The target was a hydrogenase maturation protease from Ammonifex, or possibly one domain of it. The binding site ran along a helix and a neighboring strand, with loop residues and other helical side chains at its edges, and the binder was a 123-residue nanobody. All structures and binding effects here were predicted by a model, and none should be taken as an experimental result.

Target sequence: MAKEAAVIGIGDLFRRDAGLGSWAVDFLSQEELSAHVELVDLGTGIGNLDTYLHRHKYLLLVQAWPKGNSPGRICRLGPEGVARLLAGKEIRFASFCFSPFSLFQDTLAYLRTMYRLGIVRGRVSLVGVEPKDLSPGMGLSLPVQRALRRLLRLIHRDLEERGFLPPKSSVVVPLRSYCFGRFGHRI

Starting nanobody: QVQLQESGGGLVQAGGSLRLSCTASGRTISRYTIGWFRQAPGKDREFVAAIYSDDGSTDNAGSVKGRFTISRDNAKNTVYLQMNSLKPEDTAVYYCAATRINGSYFSGFYRYWGQGTQVTVSS

A model of the two together, with the target as the first chain:
């Protein structure tokens, strides 16, 4: 039986900071919250997002968010902010249009379609980090690595506040053991 | 944590069939996504198939679609890879691996690995 909430990592592991979403999900899989919410590495497969929109009551999408701000800046929109954005009502977000080849733009276009079909309302949050480096290669740039601990804590708090995590169930794996070093995560 | 043991490898003629088993101990196998990976000499490890922890849905690499079937028997704490219509290019060491992440084909996100079992397909 599917869990009520899912954290969906969206990104390209082979484009440095564009892999943020996949890395975030990998780090969360080491924490106790993985027993309570679904963790998904969607990669660049945005077209599969509808499966999860139908399966779960709440989705938290994690992705690099290239808005042109300082690298490492964390950005978030809760379900009301997302709904306003998808309805064309979120002015601040609209003023940060990204390049036409941005995976983030593809995510927004897809969500707008699902919004018009009545599927998305009140069910989706977006969180992300401003990237520094989107060139070919694996691993996160230093500013994005530094932001990752804060991002993971925000994700945990969001799920806890919404009742998807037990109040006493919190184990935090040290971010430094996973954010630095090698090409690719090994098991 | 979970410990995985493969079995069922061996030598088989092209066109033949083989069933690999991945038995878990220490933890319940259905709590994990179980993936099969293979590595031929001199090649990178490649994704073969996975069965997901959520609804038990499965996914196969394109190179084995229609020939290989992954399944799970929770009572035996075991995942199977049924390999039919085997070809010499299927020759490799086959590994089962476990992760708590659904959807990933990236071997680096699988935390627990078996020792591997050799499959050799002669023509």
């Amino acid at each position: 039986m599917a869990k009520e909430a899912a954290v969906i990592g969206i990104g390209d592991l082979f484009r440095r900071d564009a892999g943020l979403g996949s890395w975030a999900v990998d780090f969360l899989s080491q924490e106790e919250l993985s027993a309570h919410v679904e963790l998904v590495d969607l990669g660049t497969g945005i077209g599969n997002l509808d499966t999860y929109l139908h399966r779960h009551k709440y989705l938290l999408l994690v992705q690099a968010w290239p808005k042109g701000n300082s690298p490492g800046r964390i950005c978030r929109l809760g379900p009301e902010g997302v709904a306003r954005l998808l309805a064309g009502k979120e002015i601040r977000f609209a003023s940060f249009c990204f390049s036409p080849f941005s995976l983030f733009q593809d995510t927004l276009a897809y969500l707008r379609t699902m919004y018009r079909l009545g599927i998305v309302r009140g069910r989706v949050s977006l969180v992300g980090v401003e990237p520094k480096d989107l060139s070919p290669g694996m691993g996160l740039s230093l500013p994005v690595q530094r932001a990752l601990r804060r991002l993971l804590r925000l994700i945990h708090r969001d799920l806890e506040e919404r009742g998807f995590l037990p109040p006493k169930s919190s184990v935090v794996v040290p971010l430094r053991s996973y954010c630095f070093g090698r090409f690719g995560h090994r098991i | 944590q979970v410990q995985l043991q493969e079995s069922g490898g061996g030598l088989v003629q092209a066109g033949g069939s083989l069933r690999l088993s991945c038995t878990a101990s220490g933890r319940t196998i259905s709590r994990y996504t179980i993936g099969w990976f293979r590595q031929a000499p001199g090649k990178d490890r490649e994704f073969v198939a996975a069965i997901y922890s959520d609804d038990g849905s499965t996914d196969n690499a394109g190179s084995v679609k229609g020939r290989f079937t992954i399944s799970r028997d929770n009572a035996k704490n075991t995942v199977y890879l049924q390999m039919n219509s085997l070809k010499p290019e299927d020759t490799a060491v086959y590994y089962c691996a476990a992760t708590r992440i659904n959807g990933s084909y990236f071997s680096g996100f699988y935390r627990y690995w078996g020792q591997g079992t050799q499959v050799t397909v002669s023509s």

Residues are numbered sequentially along each chain, without an antibody numbering scheme. At the start, the binder's CDR3 lay against target residues S22 to Q30 on the helix and E38 to D41 on the strand, and also reached L13, S34 and M138. Its CDR2 sat by the target's R55. Every mutation below was in the binder.

## Variant 1: G108A/Y110T

Given G108A/Y110T, the starting binder was predicted to bind far worse. Neither CDR3 residue had made steady contact with the target, yet the variant could not be placed with confidence. The contacts don't explain this. One or both residues may have shaped the loop around the binder's F109, which sat between them and lay against the target helix.

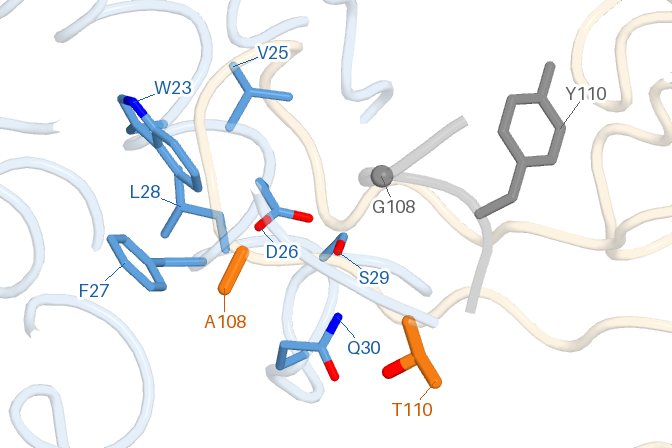
G108A/Y110T overlaid on the earlier pose near target W23, D26 and Q30, with old side chains in gray, new ones in orange and target residues in blue. In every panel, a dashed line is a polar contact in that particular model; the text counts only contacts that most of the models share.

## Variant 2: N102T

Applied to the starting design, N102T favored binding in the model. The CDR3 asparagine had hydrogen-bonded to target E38 while its backbone paired with L39 and D41 on the strand. Threonine kept all of that and added packing against the target's V40 and Y52. Its branched side chain suits an extended backbone and offers both a hydroxyl and a methyl, which probably fitted this partly polar, partly greasy spot. N102T was carried forward.

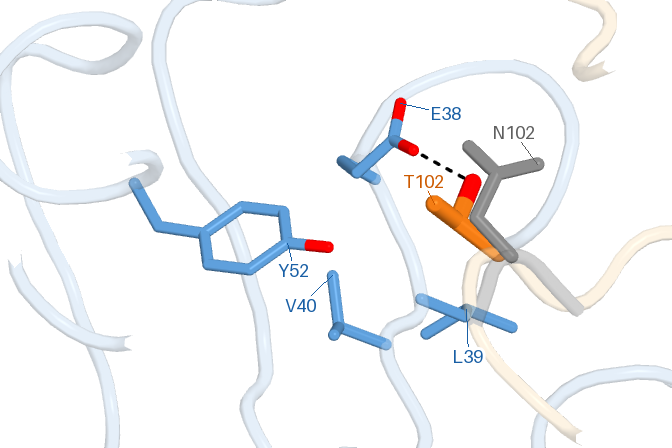
N102T beside target E38, L39, V40 and Y52.

## Variant 3: S104P

With S104P, the binder appeared in the model to bind far less tightly. The CDR3 serine had rested against target D41 and hydrogen-bonded to it, and no reliable complex emerged with proline. Proline has neither a hydroxyl nor a backbone NH to offer a carboxylate, and its ring may also have bent the loop.

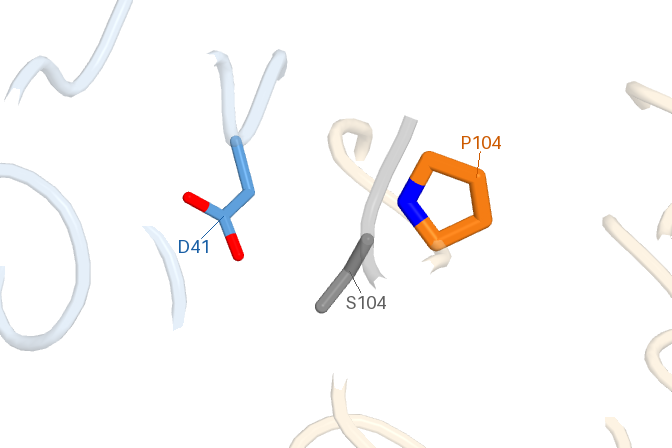
S104P overlaid on the earlier pose beside target D41.

## Variant 4: D54E/I101T

Once given D54E/I101T, the binder was expected to bind much more weakly. In CDR2, D54 had sat near the like-charged target E38, while I101 in CDR3 had nestled among the target's V25, D26, S29 and D41. The variant's placement was uncertain. A longer acid could have increased the repulsion, and a smaller, more polar threonine could have loosened the packing, but the two effects were not separated.

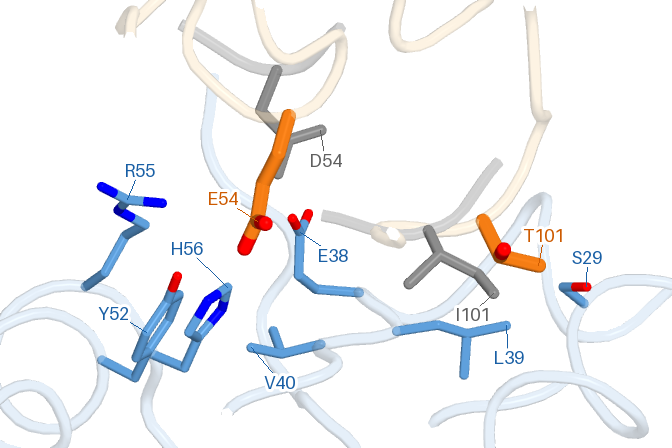
D54E/I101T overlaid on the earlier pose near target S29, E38, V40 and R55.

## Variant 5: R100K

Applied to the best design so far, R100K was predicted to help binding. This CDR3 arginine had hydrogen-bonded to target S34 in the starting design, but by now it only grazed S29, S34 and L39. Lysine kept the positive charge and just brushed S29 and L39, so no new contact accounted for the gain. R100K was kept alongside N102T.

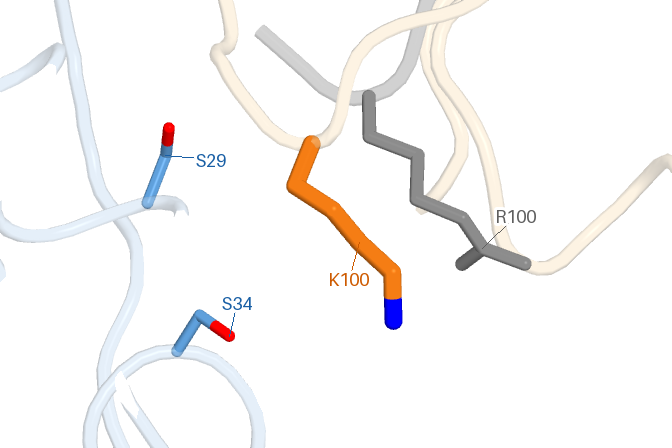
R100K near target S29 and S34.

## Variant 6: D55G/G103I

With D55G/G103I, modelled binding looked far weaker. D55 in CDR2 had formed a salt bridge with target R55, and G103 in CDR3 had made only glancing contact with target D41. The model found no convincing arrangement for the variant. Removing the acid and putting a bulky branched residue next to the paired backbone were both plausible causes.

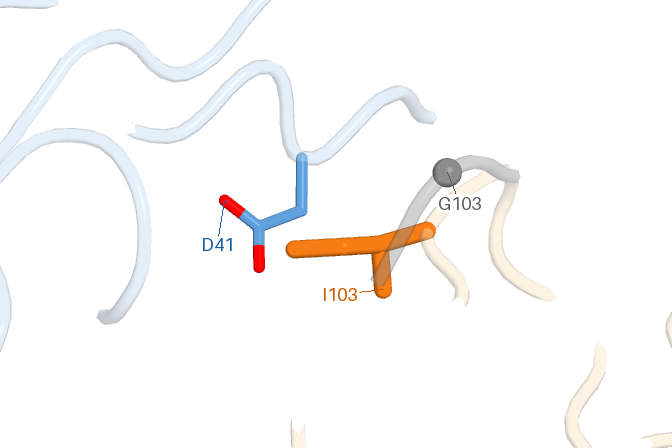
G103I overlaid on the earlier pose beside target D41.

## Variant 7: G103L

Given G103L alone, the binder was likely to bind far worse, according to the model. The glycine had hardly touched target D41, yet leucine left the binding mode unresolved. Position 103 lay between the binder's T102 and S104, both bonded to D41, so the loop may have needed glycine's backbone freedom or lacked room for a large side chain. Either reading would fit the earlier isoleucine variant too.

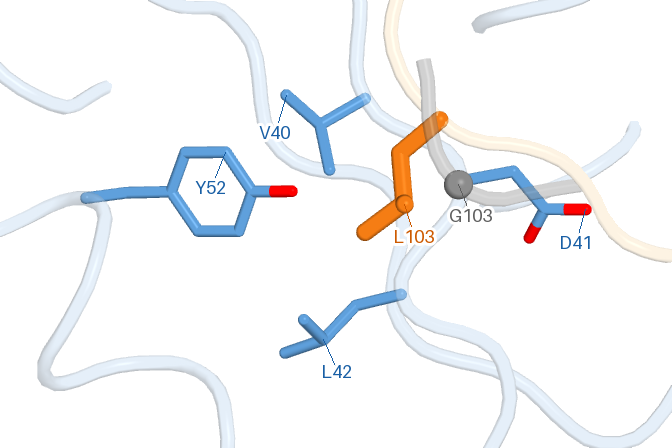
G103L overlaid on the earlier pose near target V40, D41, L42 and Y52.

## Variant 8: K100E/F106M

Applied to the best design so far, K100E/F106M strongly disfavored predicted binding. The binder's K100 had been only lightly engaged, whereas F106 had packed against the target's loop residues L13 and M138. No trustworthy pose was obtained. Flexible methionine may have covered that hydrophobic patch less well than a flat ring, or the new acid may have been unwelcome at a site already carrying several acids.

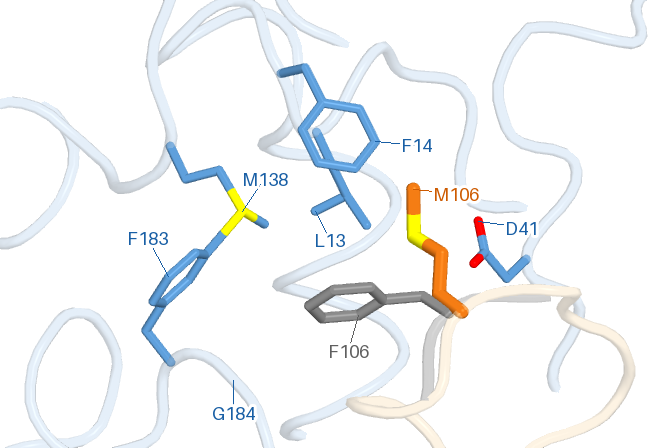
F106M overlaid on the earlier pose near target L13, F14 and M138.

## Variant 9: F109S

With F109S, the binder appeared far weaker in the predictions. The CDR3 phenylalanine had spread across the target's L13, S22, W23, D26 and D41, linking loop, helix and strand. With serine, the model could not settle on a pose. A small polar side chain presumably left most of that surface uncovered.

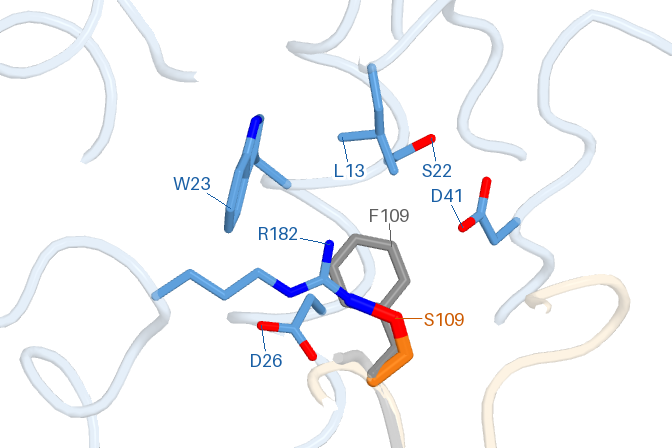
F109S among target L13, S22, W23, D26 and D41.

## Variant 10: R111Y

When given R111Y, the binder was predicted to bind much worse. The CDR3 arginine had packed against and hydrogen-bonded to target Q30, although it lay near the like-charged R186. Tyrosine hydrogen-bonded to target D26 instead, and the pose shifted. The binder's T102 lost its packing on target Y52, and F109 came away from target D41. Any relief from charge repulsion was apparently outweighed by the poorer seating of the loop.

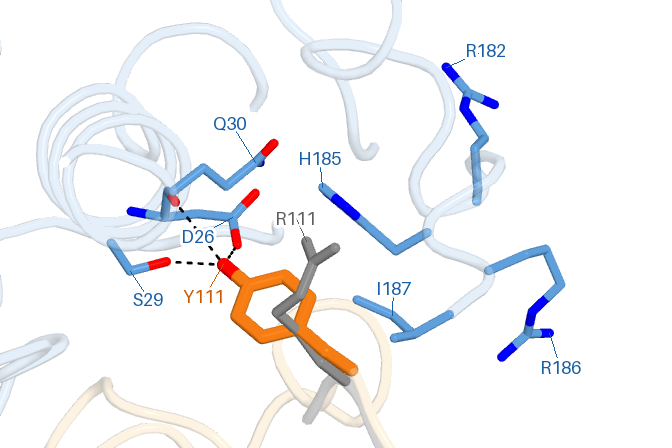
R111Y near target D26, S29, Q30 and R186.

## Variant 11: Y52N/D54G

Applied to the best design so far, Y52N/D54G improved computed binding. The binder's position 52, in CDR2, made no steady target contact as either tyrosine or asparagine. D54 had been a mixed case, forming a salt bridge with target R55 while sitting close to the acidic E38, and glycine removed both interactions. Elsewhere, the binder's R111 gained a salt bridge with target D26.

Less repulsion or a slightly reseated CDR3 could explain the gain, but neither mutation was tested alone. Both were carried forward with R100K and N102T.

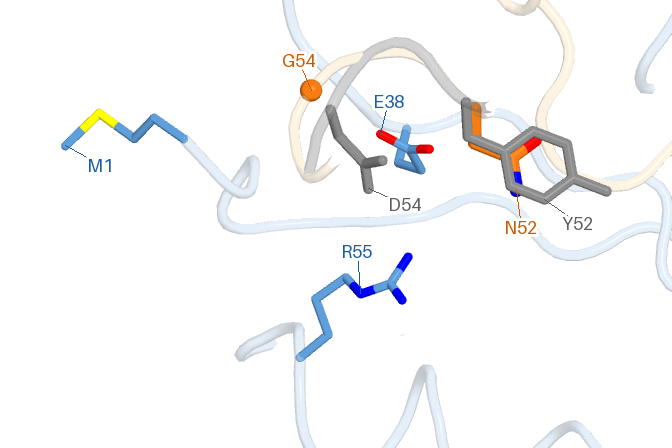
Y52N/D54G near target M1, E38 and R55.

## Variant 12: T102Y/G103L

With T102Y/G103L, the modelled binder looked far less able to bind. T102 had anchored CDR3 to the target strand, with G103 lying lightly against target D41, and the variant had no dependable pose. Tyrosine may have been too large for the space by the target's V40 and Y52. However, G103L had already caused a large drop alone, so this said little about tyrosine.

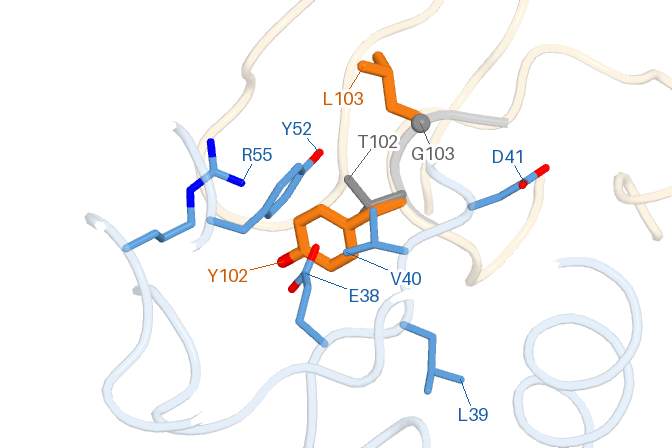
T102Y/G103L overlaid on the earlier pose near target E38 to D41, Y52 and R55.

## Variant 13: S104Y/F106Y

Given S104Y/F106Y, the binder was expected to bind far worse. S104 had bonded to target D41 and F106 had lain against target L13 and M138, but the variant's position on the target remained in doubt. A large ring in place of serine could have crowded the strand, while the extra hydroxyl at 106 may have suited its nonpolar neighbors poorly. Either or both could have been responsible.

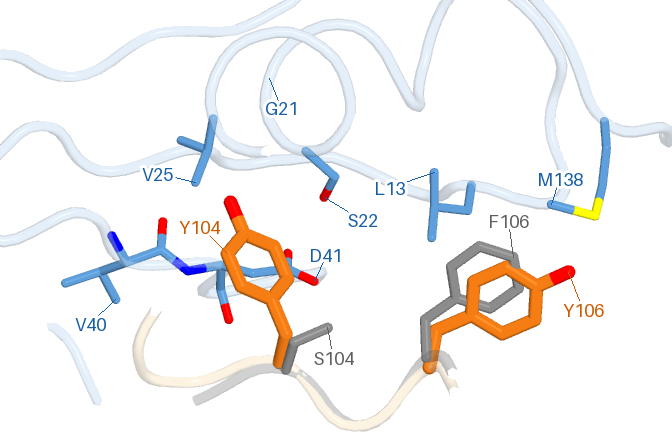
S104Y/F106Y overlaid on the earlier pose near target L13, S22, D41 and M138.

## Variant 14: S104T

Applied to the best design so far, S104T was roughly neutral for predicted binding. Threonine packed against target D41 and hydrogen-bonded to it, just as serine had. Taken with the proline and tyrosine variants, this suggested that a small hydroxyl side chain suited the position, with room for an extra methyl but no reward for it. Serine stayed.

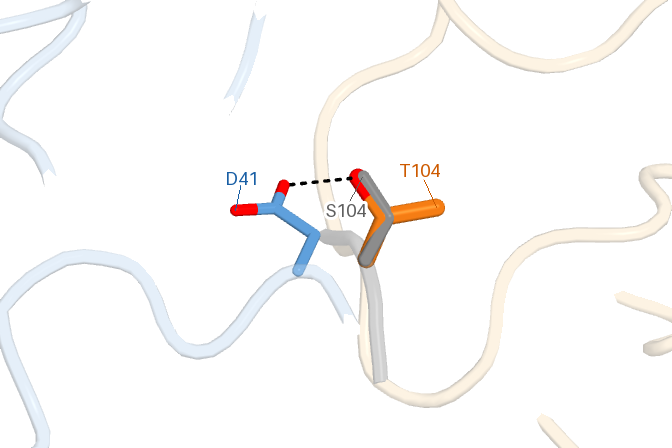
S104T beside target D41.

## Variant 15: T102K

With T102K, the binder appeared to bind less tightly in the model. Lysine preserved the backbone pairing with target L39 and D41, packed against E38 and formed a salt bridge with it. The binder's I101 also picked up contact with target V40. However, position 102 lost its packing on the target's V40 and Y52, and the new positive charge sat near target R55. The salt bridge seemingly did not make up for those costs, so threonine stayed.

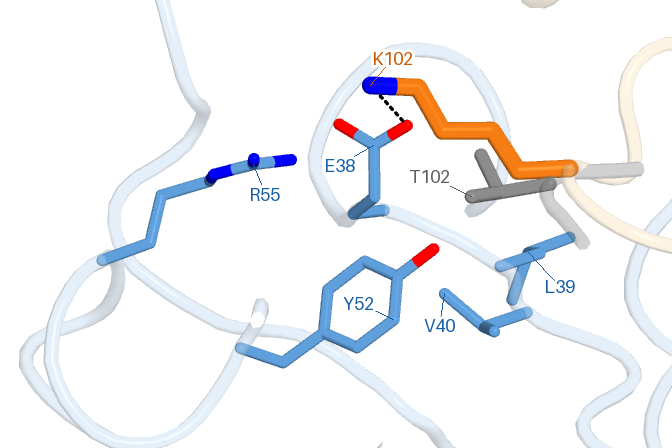
T102K near target E38, L39, V40, Y52 and R55.

## Variant 16: S53A/Y105R

Given S53A/Y105R, the binder was predicted to bind about as well as before. Neither position 53 in CDR2 nor position 105 in CDR3 touched the target steadily, before or after. Even the added charge made little apparent difference, probably because it stayed clear of the interface. The pair was not kept.

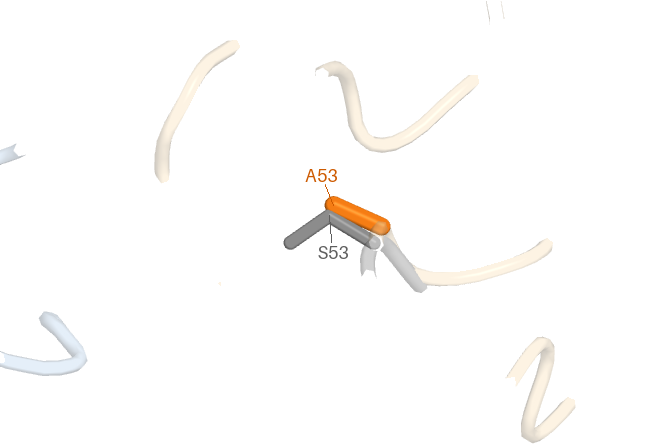
S53A, with no target residue close enough to be drawn.

## Variant 17: I101P

Applied to the best design so far, I101P sharply disfavored modelled binding. Isoleucine had filled the space between the target's helix and strand, touching V25, D26, S29 and D41, and the proline variant could not be positioned reliably. Proline probably filled that space less well and may have distorted the backbone just before the strand pairing. Poorer filling would also fit the earlier variant containing I101T.

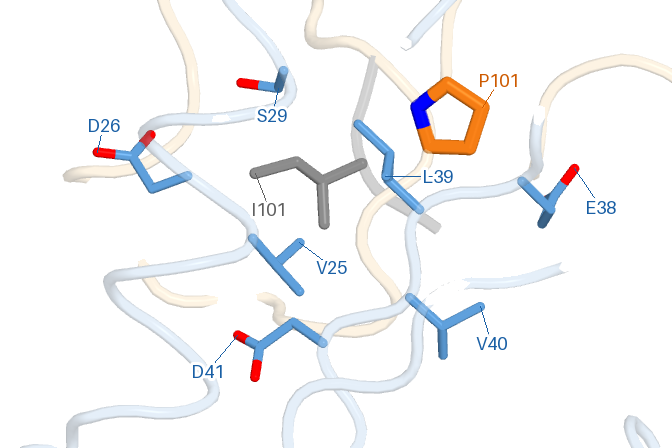
I101P overlaid on the earlier pose near target V25, D26, S29 and D41.

## Variant 18: F109T

With F109T, predicted binding was far weaker. Of the ring's contacts with the target's L13, S22, W23, D26 and D41, threonine kept only D26. The pose shifted, and the binder's S104 lost both its hydrogen bond and its packing with target D41. Together with the serine result, this suggested that a large nonpolar side chain here helped hold the rest of CDR3 in place.

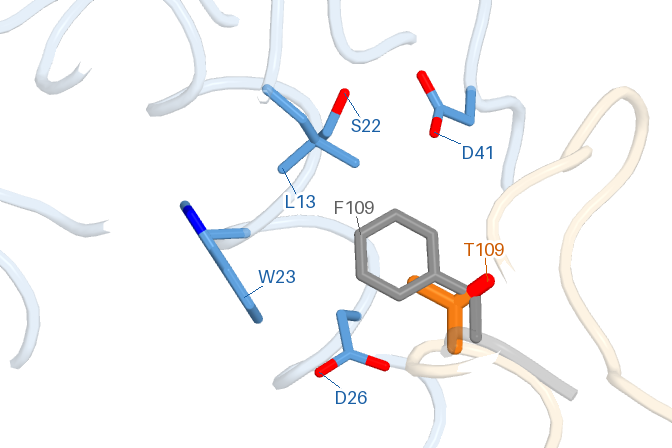
F109T among target L13, S22, W23, D26 and D41.

## The best design and what the target wanted

The best design overall was variant 11, carrying Y52N/D54G/R100K/N102T. It was predicted to bind far better than the starting nanobody, and its interface was modelled with confidence.

Final sequence: QVQLQESGGGLVQAGGSLRLSCTASGRTISRYTIGWFRQAPGKDREFVAAINSGDGSTDNAGSVKGRFTISRDNAKNTVYLQMNSLKPEDTAVYYCAATKITGSYFSGFYRYWGQGTQVTVSS

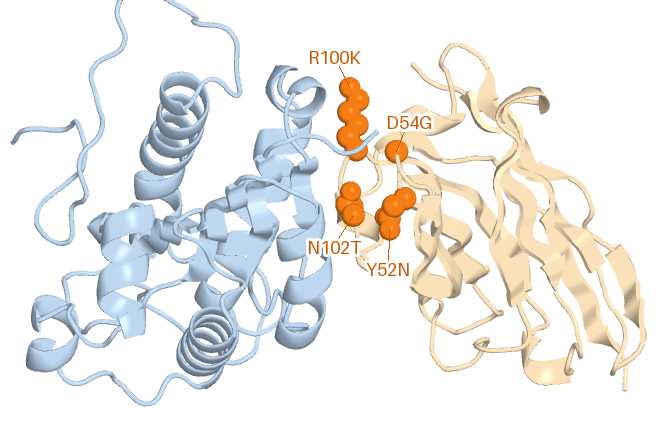
The whole final complex, with the target in pale blue, the binder in pale orange and side chains that differ from the start as orange spheres.

The predictions favored a CDR3 that paired with the target strand and packed against the adjacent helix. At binder position 102, threonine did best, bonding to target E38, L39 and D41 while packing against V40 and Y52. They favored glycine at binder position 103, and serine or threonine at 104 to engage target D41.

The preferred packing residues in the binder were I101 between helix and strand, F106 on target L13 and M138, and F109 across target L13, S22, W23, D26 and D41. The case for F106 was less direct, since it was only changed in pairs.

Around the edge, the predictions favored the binder's R111 against target D26 and Q30, and lysine over arginine at 100. The binder's D55 kept its salt bridge with target R55, whereas the acid at 54, close to target E38, could be dropped, at least alongside Y52N.

They argued against proline at binder positions 101 or 104, bulk at 103, small polar residues at 109, tyrosine at 111 and lysine at 102. They also urged caution with the binder's G108 and Y110, which made no steady target contact but were very costly to change together.